Student: How does an antibody grip a surface where acidic and basic side chains crowd together beside a partly greasy loop? That is the problem posed by a PTS EIIB type-1 domain-containing protein from the Parcubacteria group.

The target sequence: MALNTDTLPKKLDQGCVNVANAFLQKVFGGPIGHTVAASKSNPGSLVVNIDSNLLSMDCINKYLKIMPEGVTVKSVAIGTELHGDFDSIRKLINICKNNK

The starting antibody Fv: VH: QVQLTESGPGLVAPSQSLSITCTVSGFSLTNYWVHWVRQPPGKGLEWLVVILRLGVAYYNSALKSRLSISKDNSKSQVFLKMNSLQTDDTAMYYCARLLGPRYWGQGTTLTVSS VL: DIELTQSPATLSVTPGDSVSLSCRASQSIDEELHWYQQKSHESPRLLIKYADELLSGIPSRFSGSGSGTDFTLSINSVETEDFGMYFCQQDEDYRYTFGGGTKLEIK

The predicted pose of the binder on its target:
């Protein structure tokens, strides 16, 4: 079976984190209020934390029935924690941003 | 490893209904979306429908009155139904995952002919 | 639904030529535009996601650009394996669309 290069979960490098950070800085207008890290428990996944003033759980809760594939969402003390493949996380952020 | 496999009737008469099944493996339907896409011979791709994790579906607006989708998570099966078939519904029908890495089934051919 | 218009319908070129394929959306889709290659009797293969992100394993002669409504796929120095169909696809919302396609063929 041909290797799918986007699903190479054995390798999570700083380049993937850098691409995600660039996206978040573009969407939220700067580097403040969000963080990205590699998932310790799920190779190939990211953990993204976003302050509630940038992305509220109320917005995300509206879309629980229509959640992108492979994403889990957790409310934390300072905001929202997203786990999953970055393309799925990106889809959720865009859905929430575009639909208020 | 992720696989999607379509199965359907092959040949159907005009005005009848299509039922095709997508059987999936390597992932759970409770966690992933499944799309249907068709391609008439020698023509382009036409997106039909998506079924989401909890069963919400979104349809191609031009075809919505004739389409329905459902799934059985425990059997790892997604079901597409299309009513009132016409000859221009002749196409290859694919089920697919279309977010992140793309996964396509091999497709199943439907011919609508009298 | 968001309409994607690809042009030209057919490009006839000699290997070594450089080409640009156009995709225009009927409304803004930001960067949510993806490019596929399809060879005869095969399922589509993703080349570029989010307008300009080249997938790993795709030759660097492929590149994408654009945002909003106007998008371009460029192939620098076409090779013989590049001939086939090219589709754009948007996923700005839940209803996806594909463009009508551009056929890249040998002159």
């Amino acid at each position: 079976m041909a290797l799918n290069t986007d699903t190479l979960p054995k390798k999570l490098d700083q380049g993937c984190v850098n691409v995600a950070n660039a996206f978040l800085q573009k969407v939220f207008g700067g580097p403040i209020g969000h963080t990205v890290a590699a998932s310790k428990s799920n190779p190939g996944s990211l953990v993204v934390n976003i302050d509630s003033n940038l992305l509220s759980m109320d917005c995300i809760n509206k879309y629980l029935k229509i959640m992108p594939e492979g994403v889990t969402v957790k409310s934390v003390a300072i905001g929202t924690e997203l786990h999953g493949d970055f393309d799925s996380i990106r889809k959720l952020i865009n859905i929430c941003k575009n639909n208020k | 490893q992720v696989q999607l496999t379509e199965s359907g009737p092959g040949l159907v008469a005009p005005s009848q209904s299509l039922s095709i099944t997508c059987t999936v493996s390597g992932f759970s339907l409770t966690n992933y979306w499944v799309h249907w896409v068709r391609q008439p011979p020698g023509k382009g791709l036409e997106w039909l429908v998506v079924i989401l994790r909890l069963g919400v579906a979104y349809y191609n607006s031009a075809l919505k009155s004739r389409l329905s989708i459902s799934k059985d998570n425990s059997k790892s099966q997604v079901f597409l139904k299309m009513n009132s078939l016409q000859t221009d519904d002749t196409a290859m029908y694919y089920c697919a995952r279309l977010l992140g890495p793309r996964y396509w089934g091999q497709g199943t051919t439907l011919t609508v002919s009298s | 639904d968001i309409e994607l218009t690809q042009s030209p319908a057919t490009l006839s070129v000699t290997p070594g030529d450089s080409v640009s394929l156009s995709c225009r959306a009927s409304q803004s889709i930001d960067e949510e535009l993806h490019w596929y290659q399809q060879k005869s009797h095969e399922s589509p293969r993703l080349l570029i996601k989010y307008a300009d992100e080249l997938l790993s394993g795709i030759p660097s002669r492929f590149s994408g650009s654009g945002s909003g409504t106007d998008f371009t796929l460029s192939i620098n120095s076409v090779e013989t394996e590049d001939f086939g169909m090219y589709f754009c696809q948007q996923d700005e919302d839940y209803r996806y669309t594909f463009g009508g396609g551009t056929k890249l063929e040998i002159k």

Tutor: Burying a charge costs it its water, so it generally needs a partner. Every structure and binding outcome here is a computational estimate, with nothing measured. H: and L: mark the antibody's heavy and light chains, each numbered sequentially; target residues have no prefix.

Student: What happens with H:L99Q, H:G100S, L:E31K and L:S56D together?

Tutor: Computed binding goes down sharply, and the mutant has no reliable placement. H:Leu99 lay against Glu69, Asp87, Ser88 and Lys91, while L:Glu31 formed a salt bridge with Lys26. Losing nonpolar cover or facing lysine with lysine could each hurt. H:Gly100 and L:Ser56 only grazed the target.

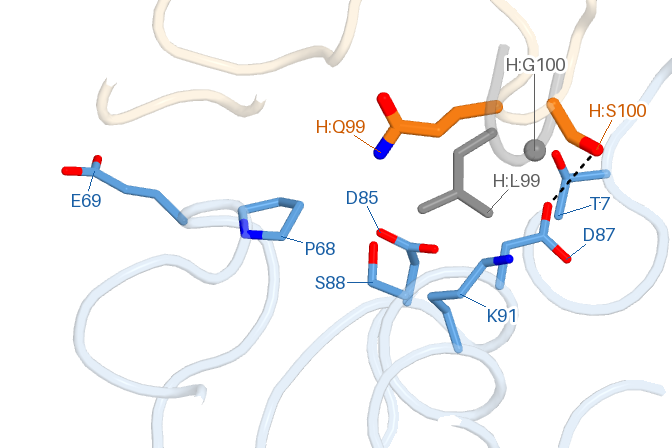
H:L99Q and H:G100S near Glu69, Asp87, Ser88 and Lys91, with old side chains gray, new ones orange and target residues blue. Each close-up shows one of several predicted models, with close polar atoms joined by dashes; the discussion ignores those that don't recur across predictions.

Student: And L:L55R with L:Y96D?

Tutor: That scores far below the start. L:Leu55 rested against Asp6, and L:Tyr96 brushed Lys91. Both new charges look complementary on paper, but without a dependable modelled complex, the contacts cannot explain the drop.

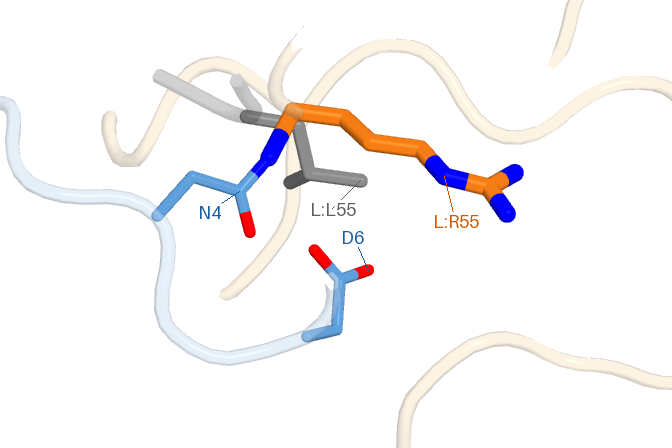
L:L55R beside Asn4 and Asp6.

Student: What about H:V56Y and L:E92Y?

Tutor: Predicted binding is stronger, making this the best design so far. L:Glu92 hardly reached Asn98, whereas L:Tyr92 lies against it and forms hydrogen bonds, including through its backbone. H:Tyr56 meets Ile66, where valine met Lys65. The added aromatic surface plausibly helps, although the antibody also shifts and loses some hydrogen bonds to the target loop.

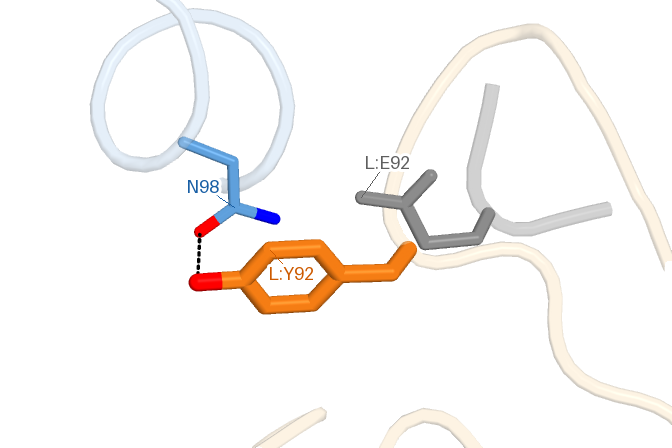
L:E92Y beside Asn98.

Student: Suppose we add H:W33Y and H:L54I.

Tutor: It ranks far lower, with no trustworthy binding arrangement. H:Trp33 hydrogen-bonded to the Ile66 backbone and touched Pro68, Lys91 and Ile95; H:Leu54 leaned on Lys65. A smaller ring or different branching could disturb that fit, but we cannot separate them.

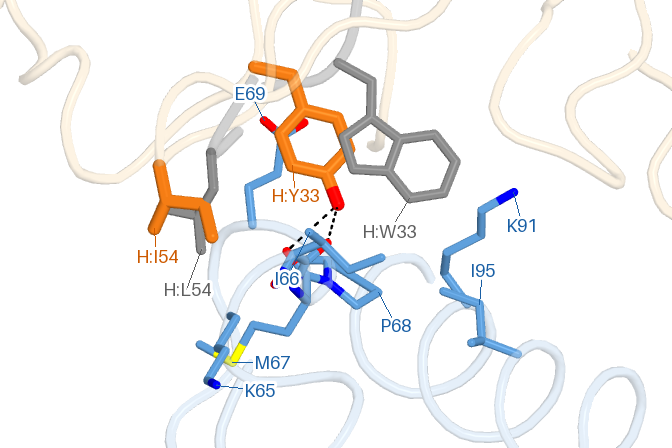
H:W33Y and H:L54I near Lys65, Ile66, Pro68, Lys91 and Ile95.

Student: How about L:Y50A, L:D91E, L:Y92F and L:Y94G?

Tutor: They are predicted to weaken binding greatly, leaving the geometry uncertain. L:Tyr50 covered Arg90, L:Asp91 paired with Lys91, L:Tyr92 held Asn98, and L:Tyr94 touched Tyr63, Ile66 and Ile95. Alanine and glycine remove whole rings, probably sacrificing much contact surface.

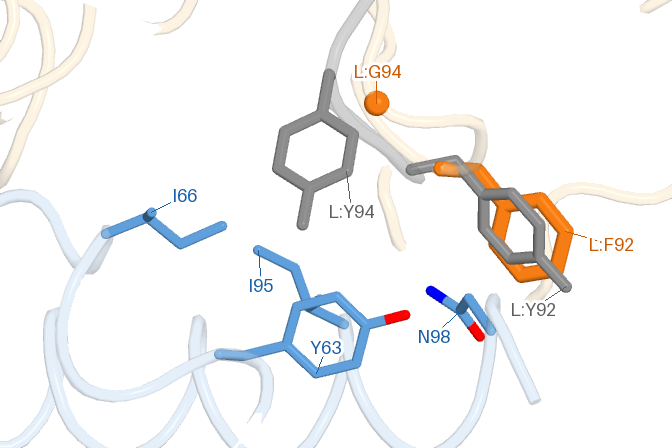
L:Y94G and L:Y92F overlaid on the earlier pose, near Tyr63, Ile66, Ile95 and Asn98.

Student: What do H:L54D and H:P101N do?

Tutor: Computed binding goes up, so both are carried forward. H:Pro101 had no consistent contact by this stage, while H:Asn101 settles against Asp6 and Thr7, polar neighbours that should suit an amide. H:Asp54 gives up leucine's contact with Lys65 and merely skims Ile66, so no new salt bridge explains the gain.

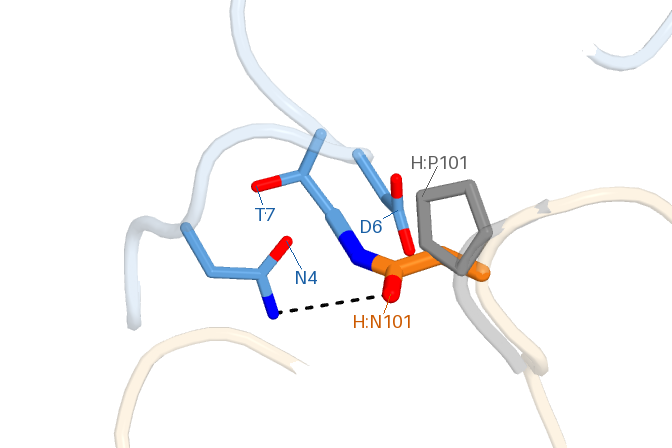
H:P101N beside Asn4, Asp6 and Thr7.

Student: And H:N31K plus L:E32T?

Tutor: This mutant scores below the best design so far. H:Asn31 hydrogen-bonded to Glu69, but lysine only brushes it despite the opposite charge. L:Glu32 formed a salt bridge with Lys97, hydrogen-bonded to Asn98 and touched Asn94. Threonine, shorter and neutral, keeps just a faint touch on Asn94.

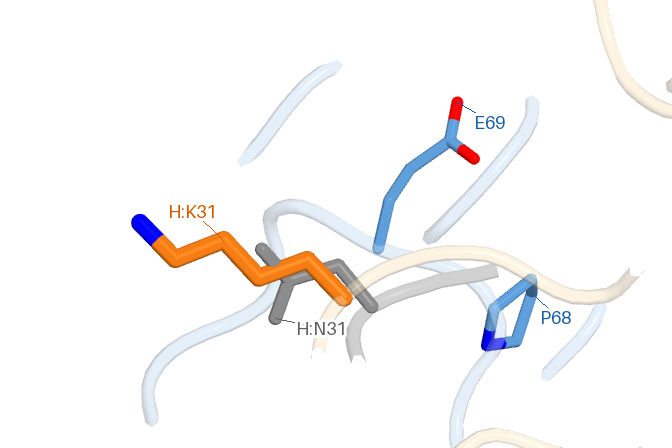
H:N31K beside Pro68 and Glu69.

Student: What comes of H:D54E with L:Y50K?

Tutor: Predicted binding is much weaker, and no convincing complex emerges. H:Asp54 had little contact to lose. L:Tyr50 lay against Arg90, so lysine replaces a ring with a potentially repelling charge. That is a reasonable suspect, though unproven.

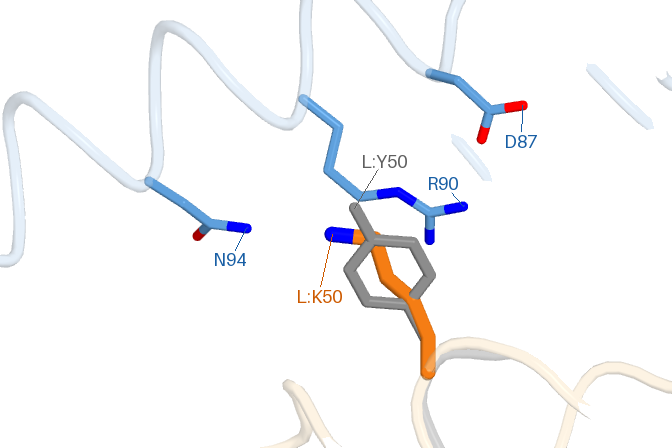
L:Y50K overlaid on the earlier pose, near Asp87, Arg90 and Asn94.

Student: Consider H:N101F, L:Y50A, L:D91S and L:Y96V.

Tutor: The combination ranks far lower and cannot be placed reliably. Lys91 had a salt bridge from L:Asp91 and a hydrogen bond from L:Tyr96; serine lacks the charge and valine the hydroxyl. Arg90 also loses its neighbouring ring, and H:Asn101, beside Asp6 and Thr7, becomes bulky and nonpolar.

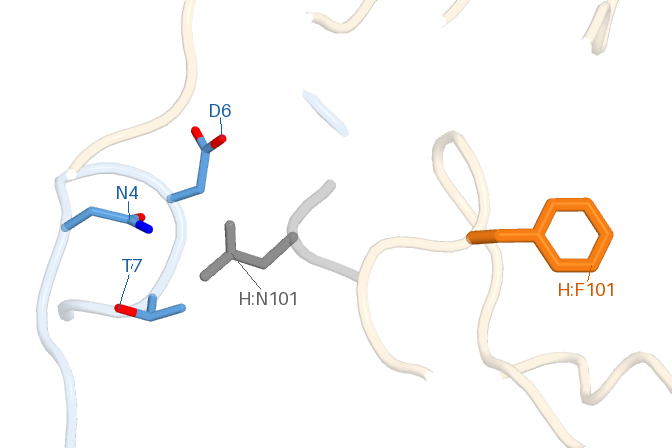
H:N101F overlaid on the earlier pose, near Asn4, Asp6 and Thr7.

Student: What about H:Y32R, H:W33Y, H:D54G and L:Y94L?

Tutor: Together they are predicted to strengthen binding, and all are kept. H:Tyr32 touched Pro68; H:Arg32 instead lies along Glu69, forms a salt bridge with Asp85 and hydrogen-bonds to Ser88, a good match for this acidic patch. H:Tyr33 bonds to the backbone of Met67 and Glu69, where tryptophan bonded to Ile66. As the antibody shifts, H:Arg53 regains backbone bonds to the loop. H:Gly54 makes little contact, and L:Leu94 less than tyrosine did. H:W33Y also appeared in a much lower-ranking mutant, so its company evidently matters.

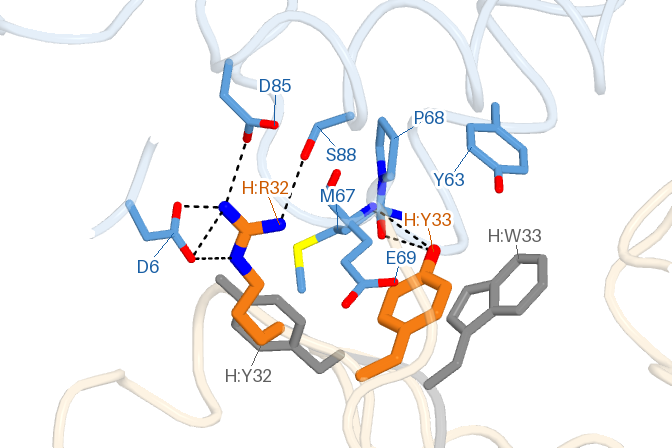
H:W33Y and H:Y32R near Met67, Pro68, Glu69, Asp85 and Ser88.

Student: And H:G54E, L:D30E, L:E53I and L:L94F?

Tutor: Computed binding goes down. L:Ile53 cannot keep glutamate's salt bridge with Arg90. L:Glu30 preserves the one with Lys97, H:Glu54 scarcely reaches Lys65, and L:Phe94 gains contact with Tyr63, Ile66 and Ile95. But the antibody moves, breaking hydrogen bonds from H:Arg32 and H:Arg53, which may outweigh the extra packing.

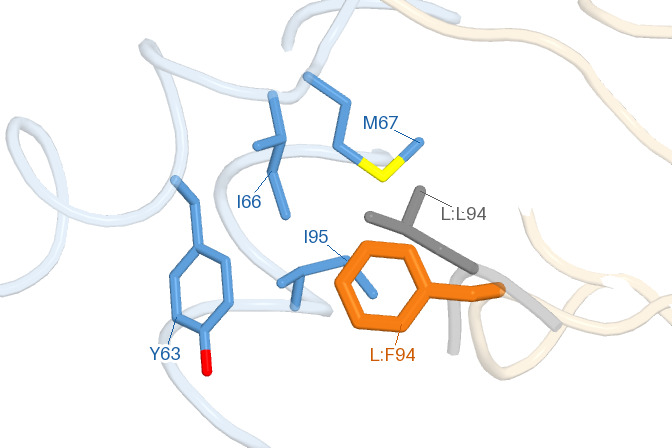
L:L94F among Tyr63, Ile66, Met67 and Ile95.

Student: What if only L:Y50A and L:Y92F are made?

Tutor: That scores far below the best design so far. Alanine hardly reaches Arg90, which tyrosine covered. L:Phe92 still rests against Asn98, but its backbone hydrogen bond disappears, as does the bond from L:Glu32 to Asn98. Every mutant lacking L:Tyr50 has dropped steeply, suggesting that ring matters, though it is never changed alone.

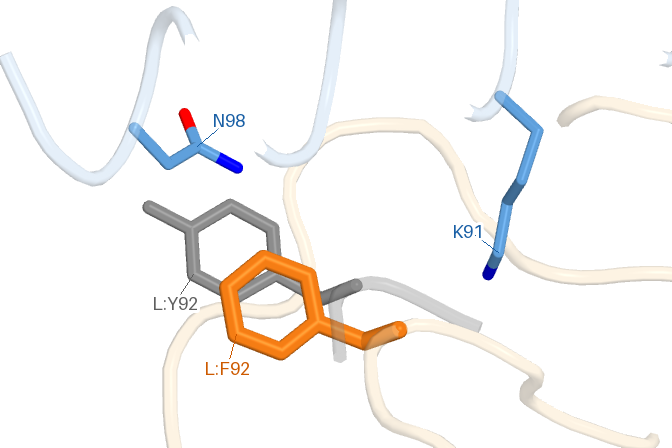
L:Y92F near Lys91 and Asn98.

Student: How does H:R32E with H:R53L fare?

Tutor: Predicted binding is far weaker, with no credible docking position. Glutamate would probably repel Asp85 and Glu69, which H:Arg32 contacted. Leucine might still touch Met67, but its side chain cannot replace the hydrogen bonds from H:Arg53 to the Pro68 and Val71 backbone.

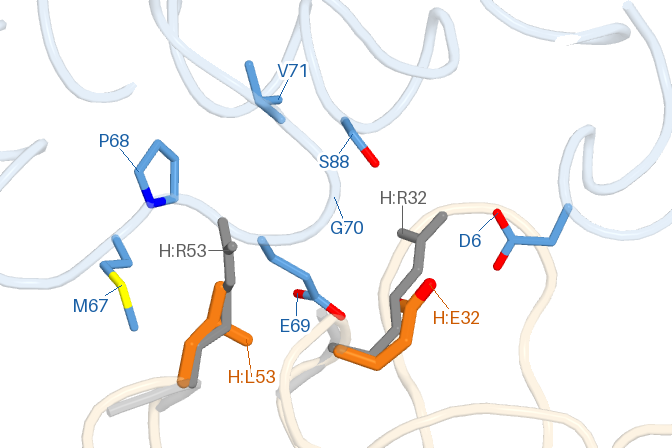
H:R53L and H:R32E overlaid on the earlier pose, near Met67, Pro68, Glu69, Val71 and Ser88.

Student: And H:Y56F with L:E31D?

Tutor: This ranks higher and becomes the best design so far. H:Tyr56 had no lasting contact left, whereas H:Phe56 leans on Lys65, perhaps using its hydrocarbon stem. L:Asp31, like glutamate, only grazes Lys26. Elsewhere, H:Tyr58 gains a hydrogen bond to the Tyr63 backbone and L:Leu94 meets Leu64, so the benefit may be partly indirect.

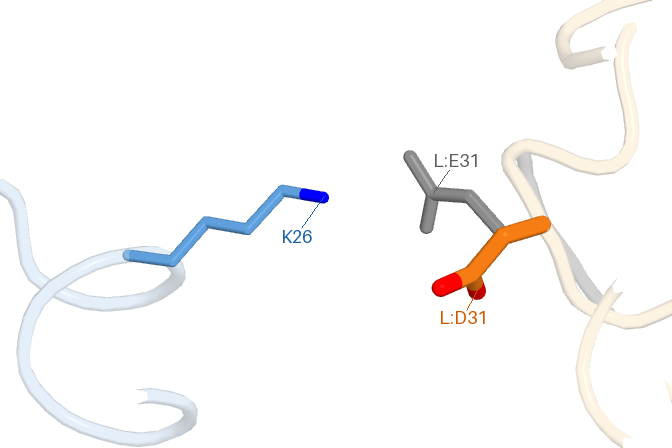
L:E31D beside Lys26.

Student: What about H:L99S and H:G100S?

Tutor: Computed binding goes down steeply. H:Ser99 hydrogen-bonds to Glu69 and H:Ser100 to Asp85, which glycine did not do. However, leucine's contacts with Ser88 and Lys91 vanish, the antibody shifts, and H:Tyr33 and H:Tyr58 lose bonds to the target backbone. New polar bonds apparently fail to replace nonpolar bulk, though both mutants changing H:Leu99 also carry H:G100S.

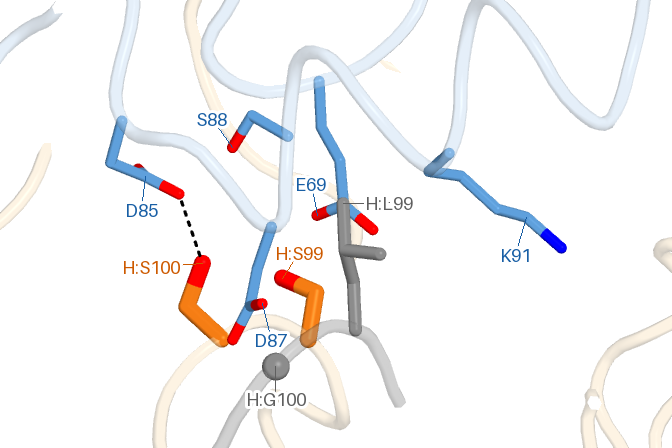
H:L99S and H:G100S near Glu69, Asp85, Ser88 and Lys91.

Student: Which design comes out best overall?

Tutor: The one carrying H:Y32R, H:W33Y, H:L54G, H:V56F, H:P101N, L:E31D, L:E92Y and L:Y94L. Its predicted binding is far stronger than the start's, with a confidently modelled interface.

Its sequence: VH: QVQLTESGPGLVAPSQSLSITCTVSGFSLTNRYVHWVRQPPGKGLEWLVVILRGGFAYYNSALKSRLSISKDNSKSQVFLKMNSLQTDDTAMYYCARLLGNRYWGQGTTLTVSS VL: DIELTQSPATLSVTPGDSVSLSCRASQSIDDELHWYQQKSHESPRLLIKYADELLSGIPSRFSGSGSGTDFTLSINSVETEDFGMYFCQQDYDLRYTFGGGTKLEIK

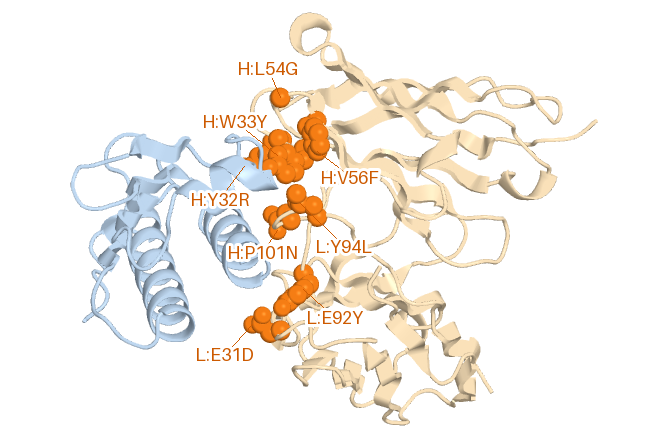
The whole final complex, with the target pale blue, the antibody pale orange and side chains that differ from the start as orange spheres.

Student: So what does this target want from a binder?

Tutor: The predictions favor matching each patch separately, although grouped mutations leave individual credit uncertain. The acidic patch around Glu69 and Asp85 suits H:Arg32, with nonpolar H:Leu99 alongside. The loop backbone from Met67 to Val71 takes hydrogen bonds from H:Asn31, H:Tyr33 and H:Arg53. The basic helix face suits acids: L:Glu53 for Arg90, L:Asp91 for Lys91, and L:Asp30 and L:Glu32 for Lys97. Rings fit against Arg90, Asn98 and Lys65, supplied by L:Tyr50, L:Tyr92 and H:Phe56, while L:Leu94 covers the greasy patch at Tyr63, Leu64 and Ile95.

The predictions argue against placing like charges together, stripping those rings, trading H:Leu99 for a polar residue, or adding contacts at the expense of the hydrogen bonds that hold the loop.